# Substitutions in a minibinder against an Actinomycetes RiboL-PSP-HEPN domain-containing protein

Target sequence, possibly a single domain of the protein: MKSQALQTWRVARSARLDNLLAAHAQVSGATPGRKWDTDELNHAILLRLAAEFQGFARDLHDECVDAVVDALGLSNSRLEDIIGIVNLRANRKLDSGNASPGGLGTDYARLGLALWADLRTRYPTRAVKWNQKLELLNTARNGIAHDDETKLQKVRSAGWPMTLPTARSWRSALDGLAGGMDTVCRTHLDTLLGRAPW

Starting minibinder: MSEEEKEEEREELEELLESAQILYERLKIFIKRFRKFADKIKDEEHEDLEEDLEWWEDVKEIVKQVIKDTKEELEELDS

In silico complex, binder last:
Amino acid sequence: MKSQALQTWRVARSARLDNLLAAHAQVSGATPGRKWDTDELNHAILLRLAAEFQGFARDLHDECVDAVVDALGLSNSRLEDIIGIVNLRANRKLDSGNASPGGLGTDYARLGLALWADLRTRYPTRAVKWNQKLELLNTARNGIAHDDETKLQKVRSAGWPMTLPTARSWRSALDGLAGGMDTVCRTHLDTLLGRAPW
Amino acid sequence: MSEEEKEEEREELEELLESAQILYERLKIFIKRFRKFADKIKDEEHEDLEEDLEWWEDVKEIVKQVIKDTKEELEELDS
Repeated sequence: MKSQALQTWRVARSARLDNLLAAHAQVSGATPGRKWDTDELNHAILLRLAAEFQGFARDLHDECVDAVVDALGLSNSRLEDIIGIVNLRANRKLDSGNASPGGLGTDYARLGLALWADLRTRYPTRAVKWNQKLELLNTARNGIAHDDETKLQKVRSAGWPMTLPTARSWRSALDGLAGGMDTVCRTHLDTLLGRAPW
Repeated sequence: MSEEEKEEEREELEELLESAQILYERLKIFIKRFRKFADKIKDEEHEDLEEDLEWWEDVKEIVKQVIKDTKEELEELDS
């Protein structure tokens, strides 16, 4: 079983990314022997990739919180008001910042989940690469959004120019990471709540 | 307060009491499991985990107080 967040990532969010990549292919292949300046299109693709993954991470976290609320029986409106259950979603890093590895770790720890530790246990080689690429994507996103050449140079110096191959590689890593996050969240909540959340 | 209003208030209080008692028992189990996870991840840099655990303990104490207050209110309606 998979979360609604993961299904949305693989279908709707993936389709939007595919459309953007197809538009890039049309522009970059339009004039044989001469290429249009694709820097802005490459930047747009990277920004969209970061935004789509941040949406996934928020969706998944929301689903996890909803599972906790449901398992505890906090659907009585008078009790919800008294307790102020909204604190589970309050002041999330995902609400005000990027879906960085640190921000994800902080937000998901609120569920009792050591996100990156569990990912490393289940995917010992891939989790390290997923973490690194997500960090680089968020650095690039910040560099593009704030016109910060220092951040862009940091990403390039790490071996990742702002190119279509970079975007494809980082998207592939995020596809794996999204699946991994779904799995470790499901496993964790099944143990924590005594029943699978999805 | 009319007898009709008294009966409505009693029904609302009894529903609240039942819900709070169920929640309290579930919170005891949840917090025990949550603490077990927190102990296992002590080597990870999760800065606010102890604050989150304290928050869940606070929620449990609030529910306990709701149970106490609701029982007292029901007794007052019966007198």

All structures here are model-generated, and every effect on binding is predicted from them rather than measured.

1. Variant V59->Q brings a large gain in predicted affinity. On the binder's second helix, V59 rests against target I83, whereas glutamine lies against target I85 and hydrogen-bonds to the backbone of G84. Its longer, amide-tipped side chain probably helps by satisfying a backbone group that valine cannot. Elsewhere, binder E45 gains hydrogen bonds to the target backbone at W116 and A117, which may contribute. This variant becomes the running best.

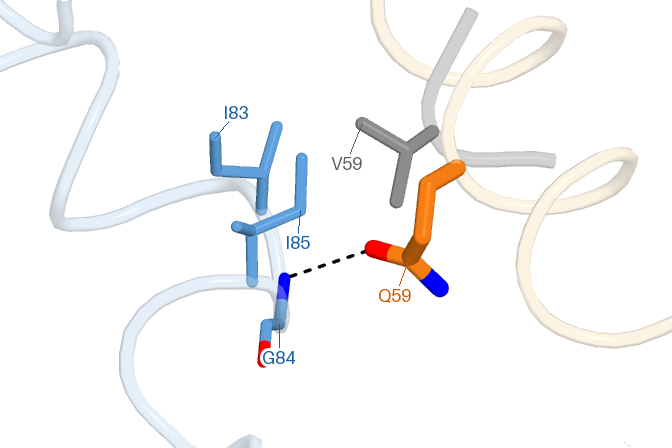
V59->Q beside target I83, G84 and I85, with the old side chain in gray, the new one in orange and target residues in blue. Each close-up shows one of several predicted models, with close polar atoms joined by dashes; some don't hold up in repeat predictions, and the text doesn't count them.

2. Per the model, binding after R33->P moves sharply downward from the running best. R33, on the binder's first helix, leans on target L192 and hydrogen-bonds to its backbone. Proline keeps the contact without the bond, and binder E45 loses its bond to target A117. Proline also lacks the backbone NH that a helix relies on, so distortion of the helix is a plausible cause. R33 stays.

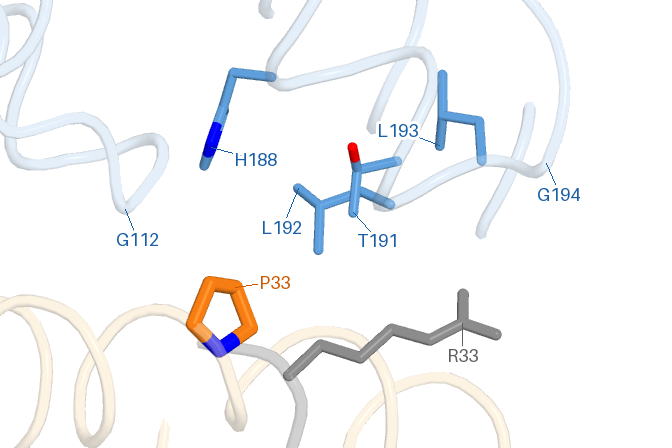
R33->P shown with target H188, T191, L192 and L193.

3. The model suggests that R33->W leaves affinity for the target far lower than before. The variant cannot be placed reliably, so there are no new contacts to compare with the arginine's hold on target L192. A rigid indole may fit poorly where a flexible chain lies, but that is an inference. The substitution is dropped.

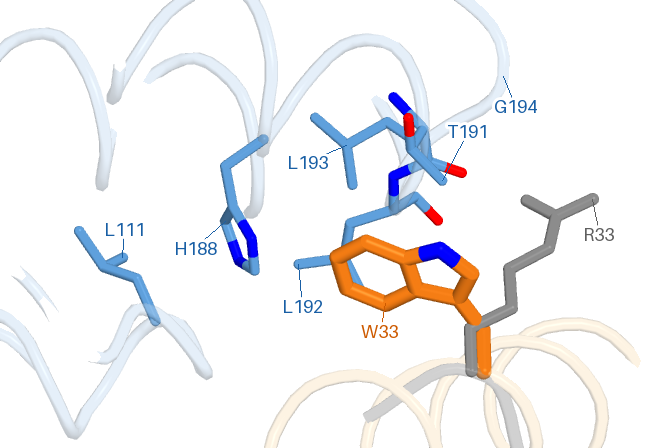
R33->W laid onto the earlier design's pose, near target L111, H188, T191 and L192.

4. Variant L27->Y/L49->H gives a large loss in predicted affinity. In the running best, L27 on the first helix touches target L72 and I85, and L49 on the second touches target A109 and G112. Both replacements bring rings with polar groups into these largely nonpolar contacts. With no dependable pose for the variant, the loss cannot be assigned to either, and both leucines stay.

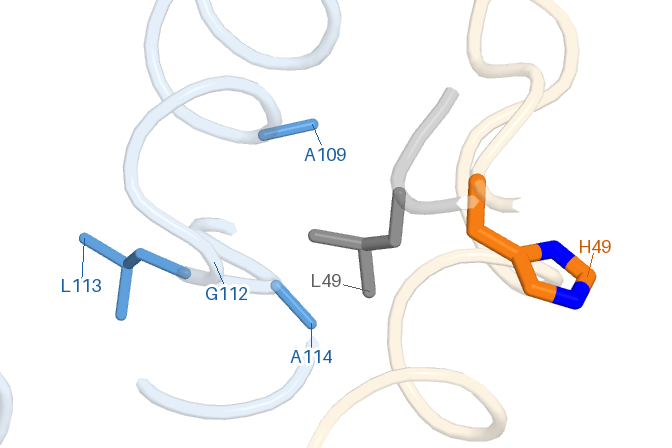
L49->H beside target A109, G112, L113 and A114.

5. After L13->Q/R26->Y/I41->W, modelled binding falls far below the running best. Beforehand, on the first helix, L13 grazes target R78, while R26 lies against target L72 and bonds to its backbone. I41, in the binder's loop, meets target A114. The added aromatic bulk could crowd these sites, but the variant's placement is too uncertain to show it. None of the three is kept.

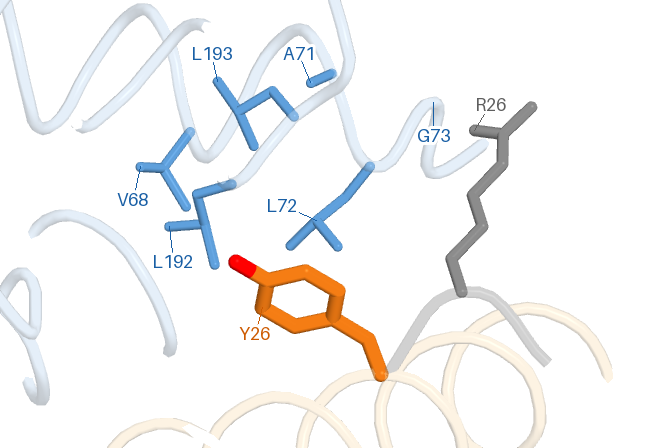
R26->Y shown with target V68, A71, L72 and G73.

6. The model puts affinity much lower with R33->L/I41->W/W55->K. The original binder residues contact target L192 (from R33), A114 (from I41) and G84, I85 and L88 (from W55, on the second helix). Lysine trades a broad ring for a charged chain beside hydrophobic residues, which could be costly. No trustworthy pose emerges to test that idea or separate the substitutions, and the running best stands.

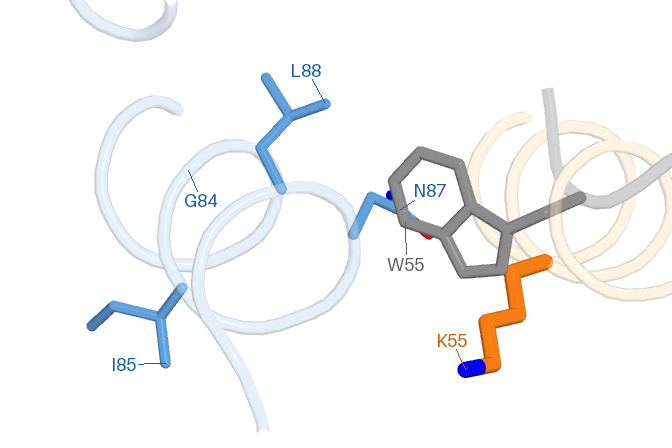
W55->K beside target G84, I85, N87 and L88.

7. Variant L13->K/A20->R shows a large predicted loss of affinity. On the first helix, L13 brushes target R78 and A20 sits against target L79; neither replacement keeps a stable contact. The binder shifts, parting its L16 from target R78 and L79 and its L23 from target L72. Arginine may be too large for the alanine's place, and positive charge near target R78 may add repulsion. Both are discarded.

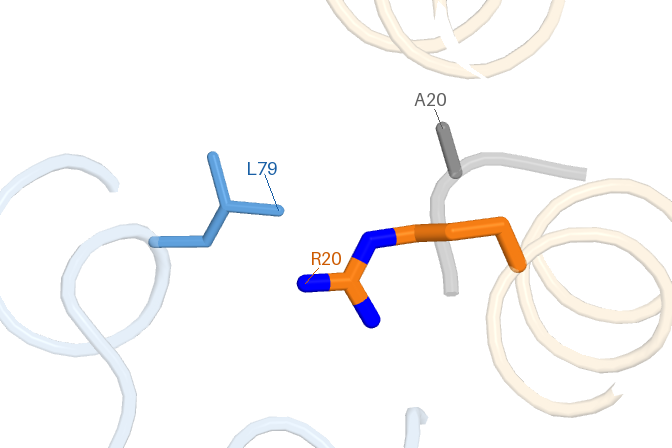
A20->R next to target L79.

8. Per the model, L16->R/R33->K moves binding steeply downward. Binder L16 lies across target R78 and L79, but arginine there finds no lasting partner, perhaps because like charges repel. Binder K33 still touches target L192, without the backbone bond. The bond from binder Q59 to target G84 also disappears, as do contacts from binder A20 and V66. Neither substitution is isolated here, and neither is carried forward.

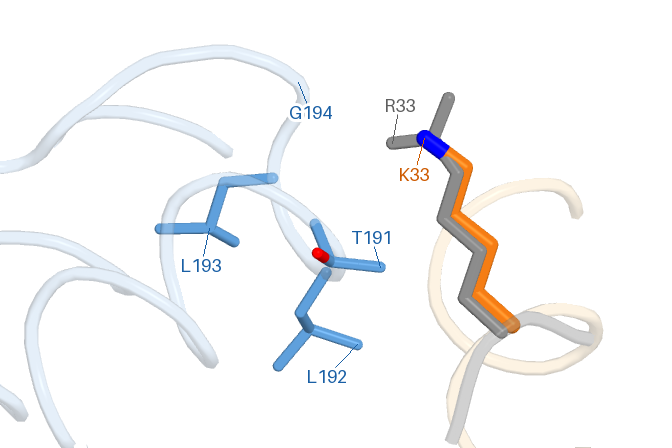
R33->K shown with target T191, L192, L193 and G194.

9. The model suggests that Q59->I leaves affinity far lower than before. Isoleucine touches target V86 instead of I85, and its side chain cannot bond to the G84 backbone. Binder W55 and W56 also lose touch with target I85. Like the starting valine, isoleucine is branched and nonpolar, which supports the inference that this position benefits from a hydrogen bond. Q59 stays.

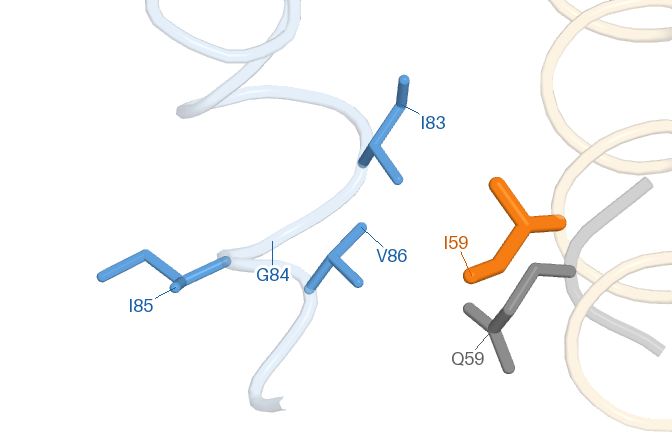
Q59->I beside target I83, G84, I85 and V86.

10. For variant R26->W/Q59->D, the prediction is a large affinity loss. Tryptophan covers target V68 and L72 but gives up the bond to the L72 backbone. Aspartate, shorter than glutamine and unable to donate a hydrogen bond when charged, holds no consistent contact. The binder repositions, gaining a salt bridge from its E45 to target R120 while its first helix loses contacts at L16, A20 and L27. Either substitution could be responsible, and both are dropped.

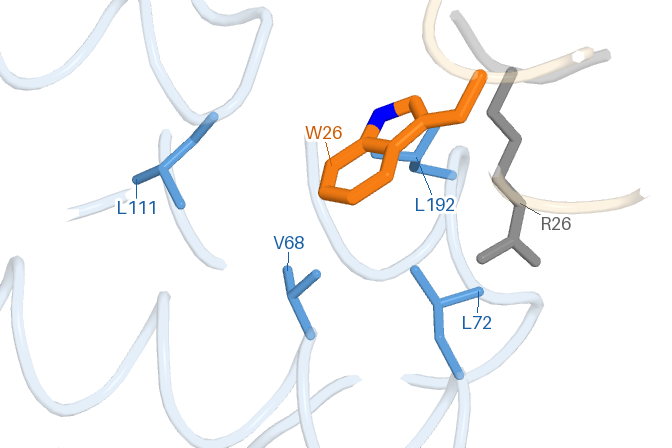
R26->W with the old binder laid onto the new pose, near target V68, L72, L111 and L192.

11. Modelled binding after R26->N/D48->L moves upward from the running best. Asparagine preserves the arginine's contact and backbone bond with target L72, using a shorter, neutral chain. On the second helix, leucine exchanges the aspartate's hydrogen bond to target T106 for glancing contact with G105, T106 and A109. These contacts do not clearly explain the gain; less flexibility at 26 or less charge to desolvate at 48 might. Both substitutions join the running best.

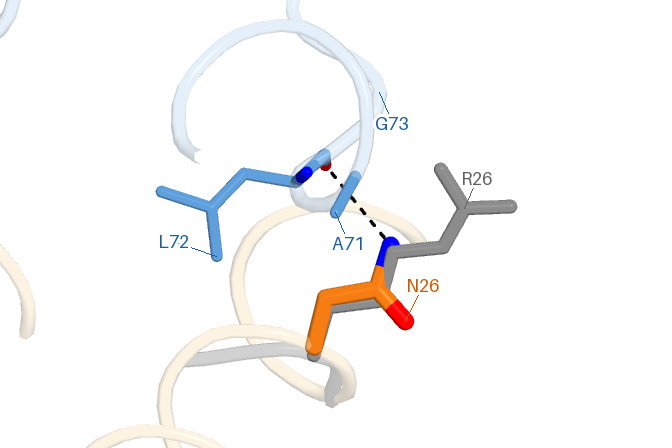
R26->N beside target A71, L72 and G73.

12. With L27->Y on its own, the model leaves affinity much lower than before. Tyrosine still meets target L72, as leucine does, but the second helix suffers: binder W55 loses target G84 and I85, and binder Q59 loses its bond to G84. The larger ring probably disturbs the fit of the neighboring helix, and may also have contributed to the loss in variant 4. L27 is retained.

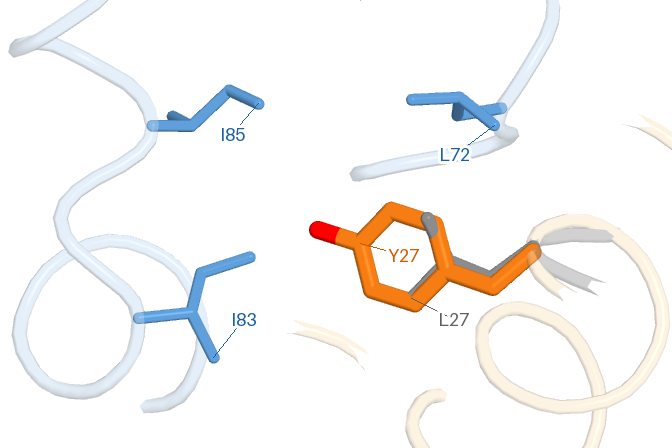
L27->Y shown with target L72, I83 and I85.

13. Variant E15->P/Q59->H/V63->F yields a large drop in predicted affinity. Proline, within the first helix, loses the faint contact of E15 with target N76. Histidine rests on target I83 without the glutamine's G84 bond, and phenylalanine reaches target L79 and I83, where valine only skims I83. Binder L16, S19 and A20 each lose a contact. Helix distortion, the missing bond and crowding are all plausible causes, and none of the substitutions is kept.

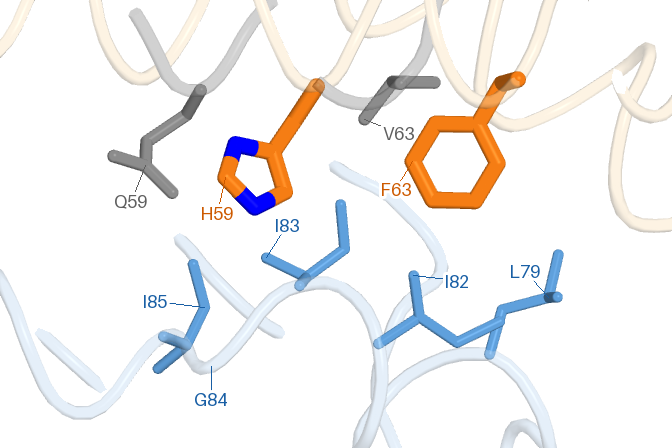
Q59->H/V63->F beside target L79, I82, I83 and G84.

14. Per the model, binding after F30->I/F37->L/L48->Q moves neither up nor down to any clear degree. On the first helix, I30 keeps target L72, L192 and L193 but loses V68, and L37 keeps target T191 and L192 but loses H188. Binder Q48 settles against target A109, which leucine only grazes. Smaller hydrophobic side chains seem adequate around target L192, although opposing effects could be cancelling. The running best is unchanged.

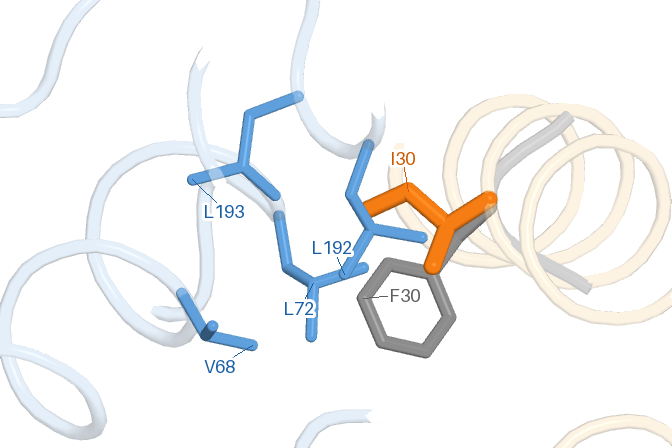
F30->I among target V68, L72, L192 and L193.

15. The model suggests that H46->K/E47->K/D52->A leaves affinity higher than before. All three lie on the second helix, where positions 46 and 47 make no persistent target contact before or after. Alanine still touches target R110 but loses the aspartate's bond to that backbone and its contact with target A109. The contacts do not account for the gain, which might reflect altered overall charge or alanine's preference for helices. All three enter the running best.

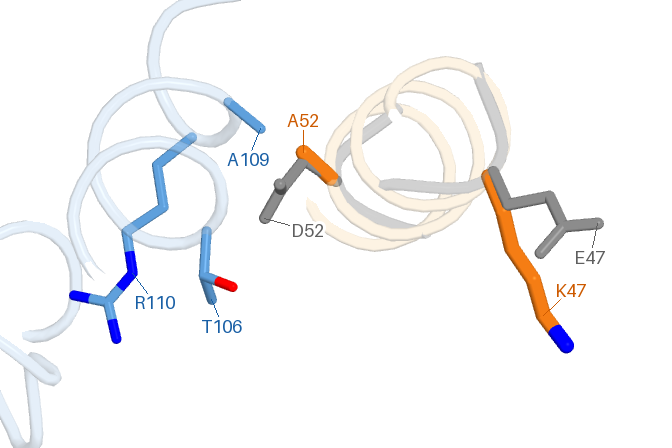
E47->K/D52->A shown with target T106, A109 and R110.

16. Variant R33->M comes out near parity in predicted affinity. Methionine touches target T191 in place of the arginine's contact and bond with L192, while binder L23, W55 and W56 pick up target I85. The backbone bond therefore looks dispensable, at least in this background, suggesting that proline and tryptophan fare poorly because of their shape. The running best keeps R33.

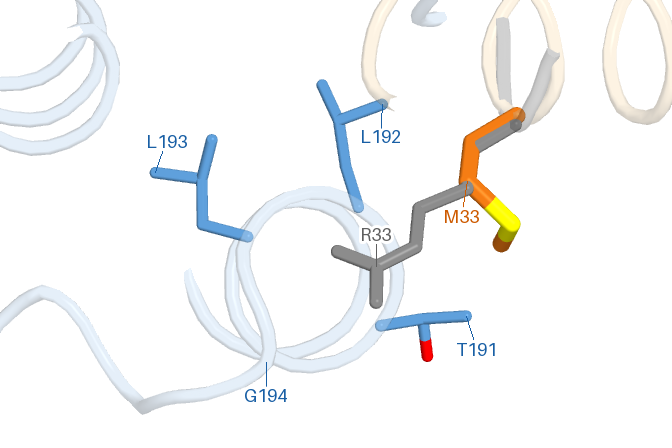
R33->M beside target T191, L192, L193 and G194.

The best design overall is variant 15, carrying R26->N/H46->K/E47->K/D48->L/D52->A/V59->Q. It is predicted to bind far better than the start, and its interface is modelled with confidence.

Final sequence: MSEEEKEEEREELEELLESAQILYENLKIFIKRFRKFADKIKDEEKKLLEEALEWWEDQKEIVKQVIKDTKEELEELDS

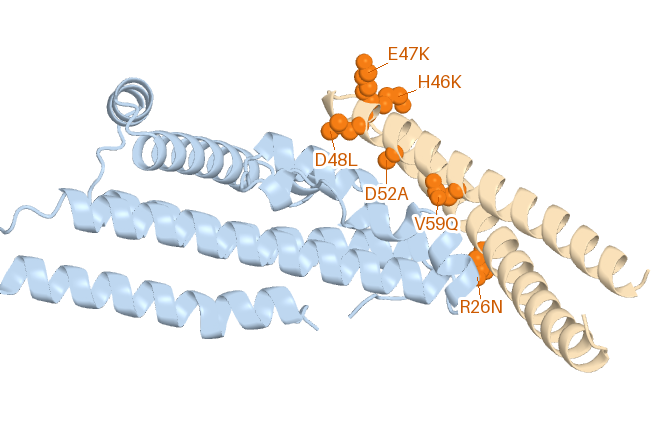
The whole final complex, with the target in pale blue, the binder in pale orange and side chains that differ from the start as orange spheres.

Against this target, the predictions favor a hydrophobic face spread over two helices, with polar side chains that reach the target's backbone. The clearest preference is glutamine at binder position 59, bonding to target G84; valine and isoleucine both do much worse. In the final model, binder N26 likewise bonds to the backbone of target L72, and binder E45 to that of target L115, W116 and A117. Salt bridges join binder E12 to target R78 and binder D43 to target R120, though their value is untested.

On the first helix, the favored design sets nonpolar L16 and small A20 against target L79, L23 and L27 against target L72, and F30 and F37 around target L192, where aliphatic replacements appear tolerable. Position 33 suits a long, flexible chain such as arginine or methionine. On the second helix, L49 covers target A109 and G112, while W55 and W56 meet target L88. Neutral residues at binder positions 48 and 52 and lysines at 46 and 47 are favored, but only as parts of combinations.

The predictions most directly disfavor tyrosine at binder position 27, proline or tryptophan at 33, and branched nonpolar residues at 59. Evidence from combined substitutions also argues, less firmly, against positive charge facing target R78 and L79, large aromatics at binder positions 26 and 41, and lysine in place of binder W55.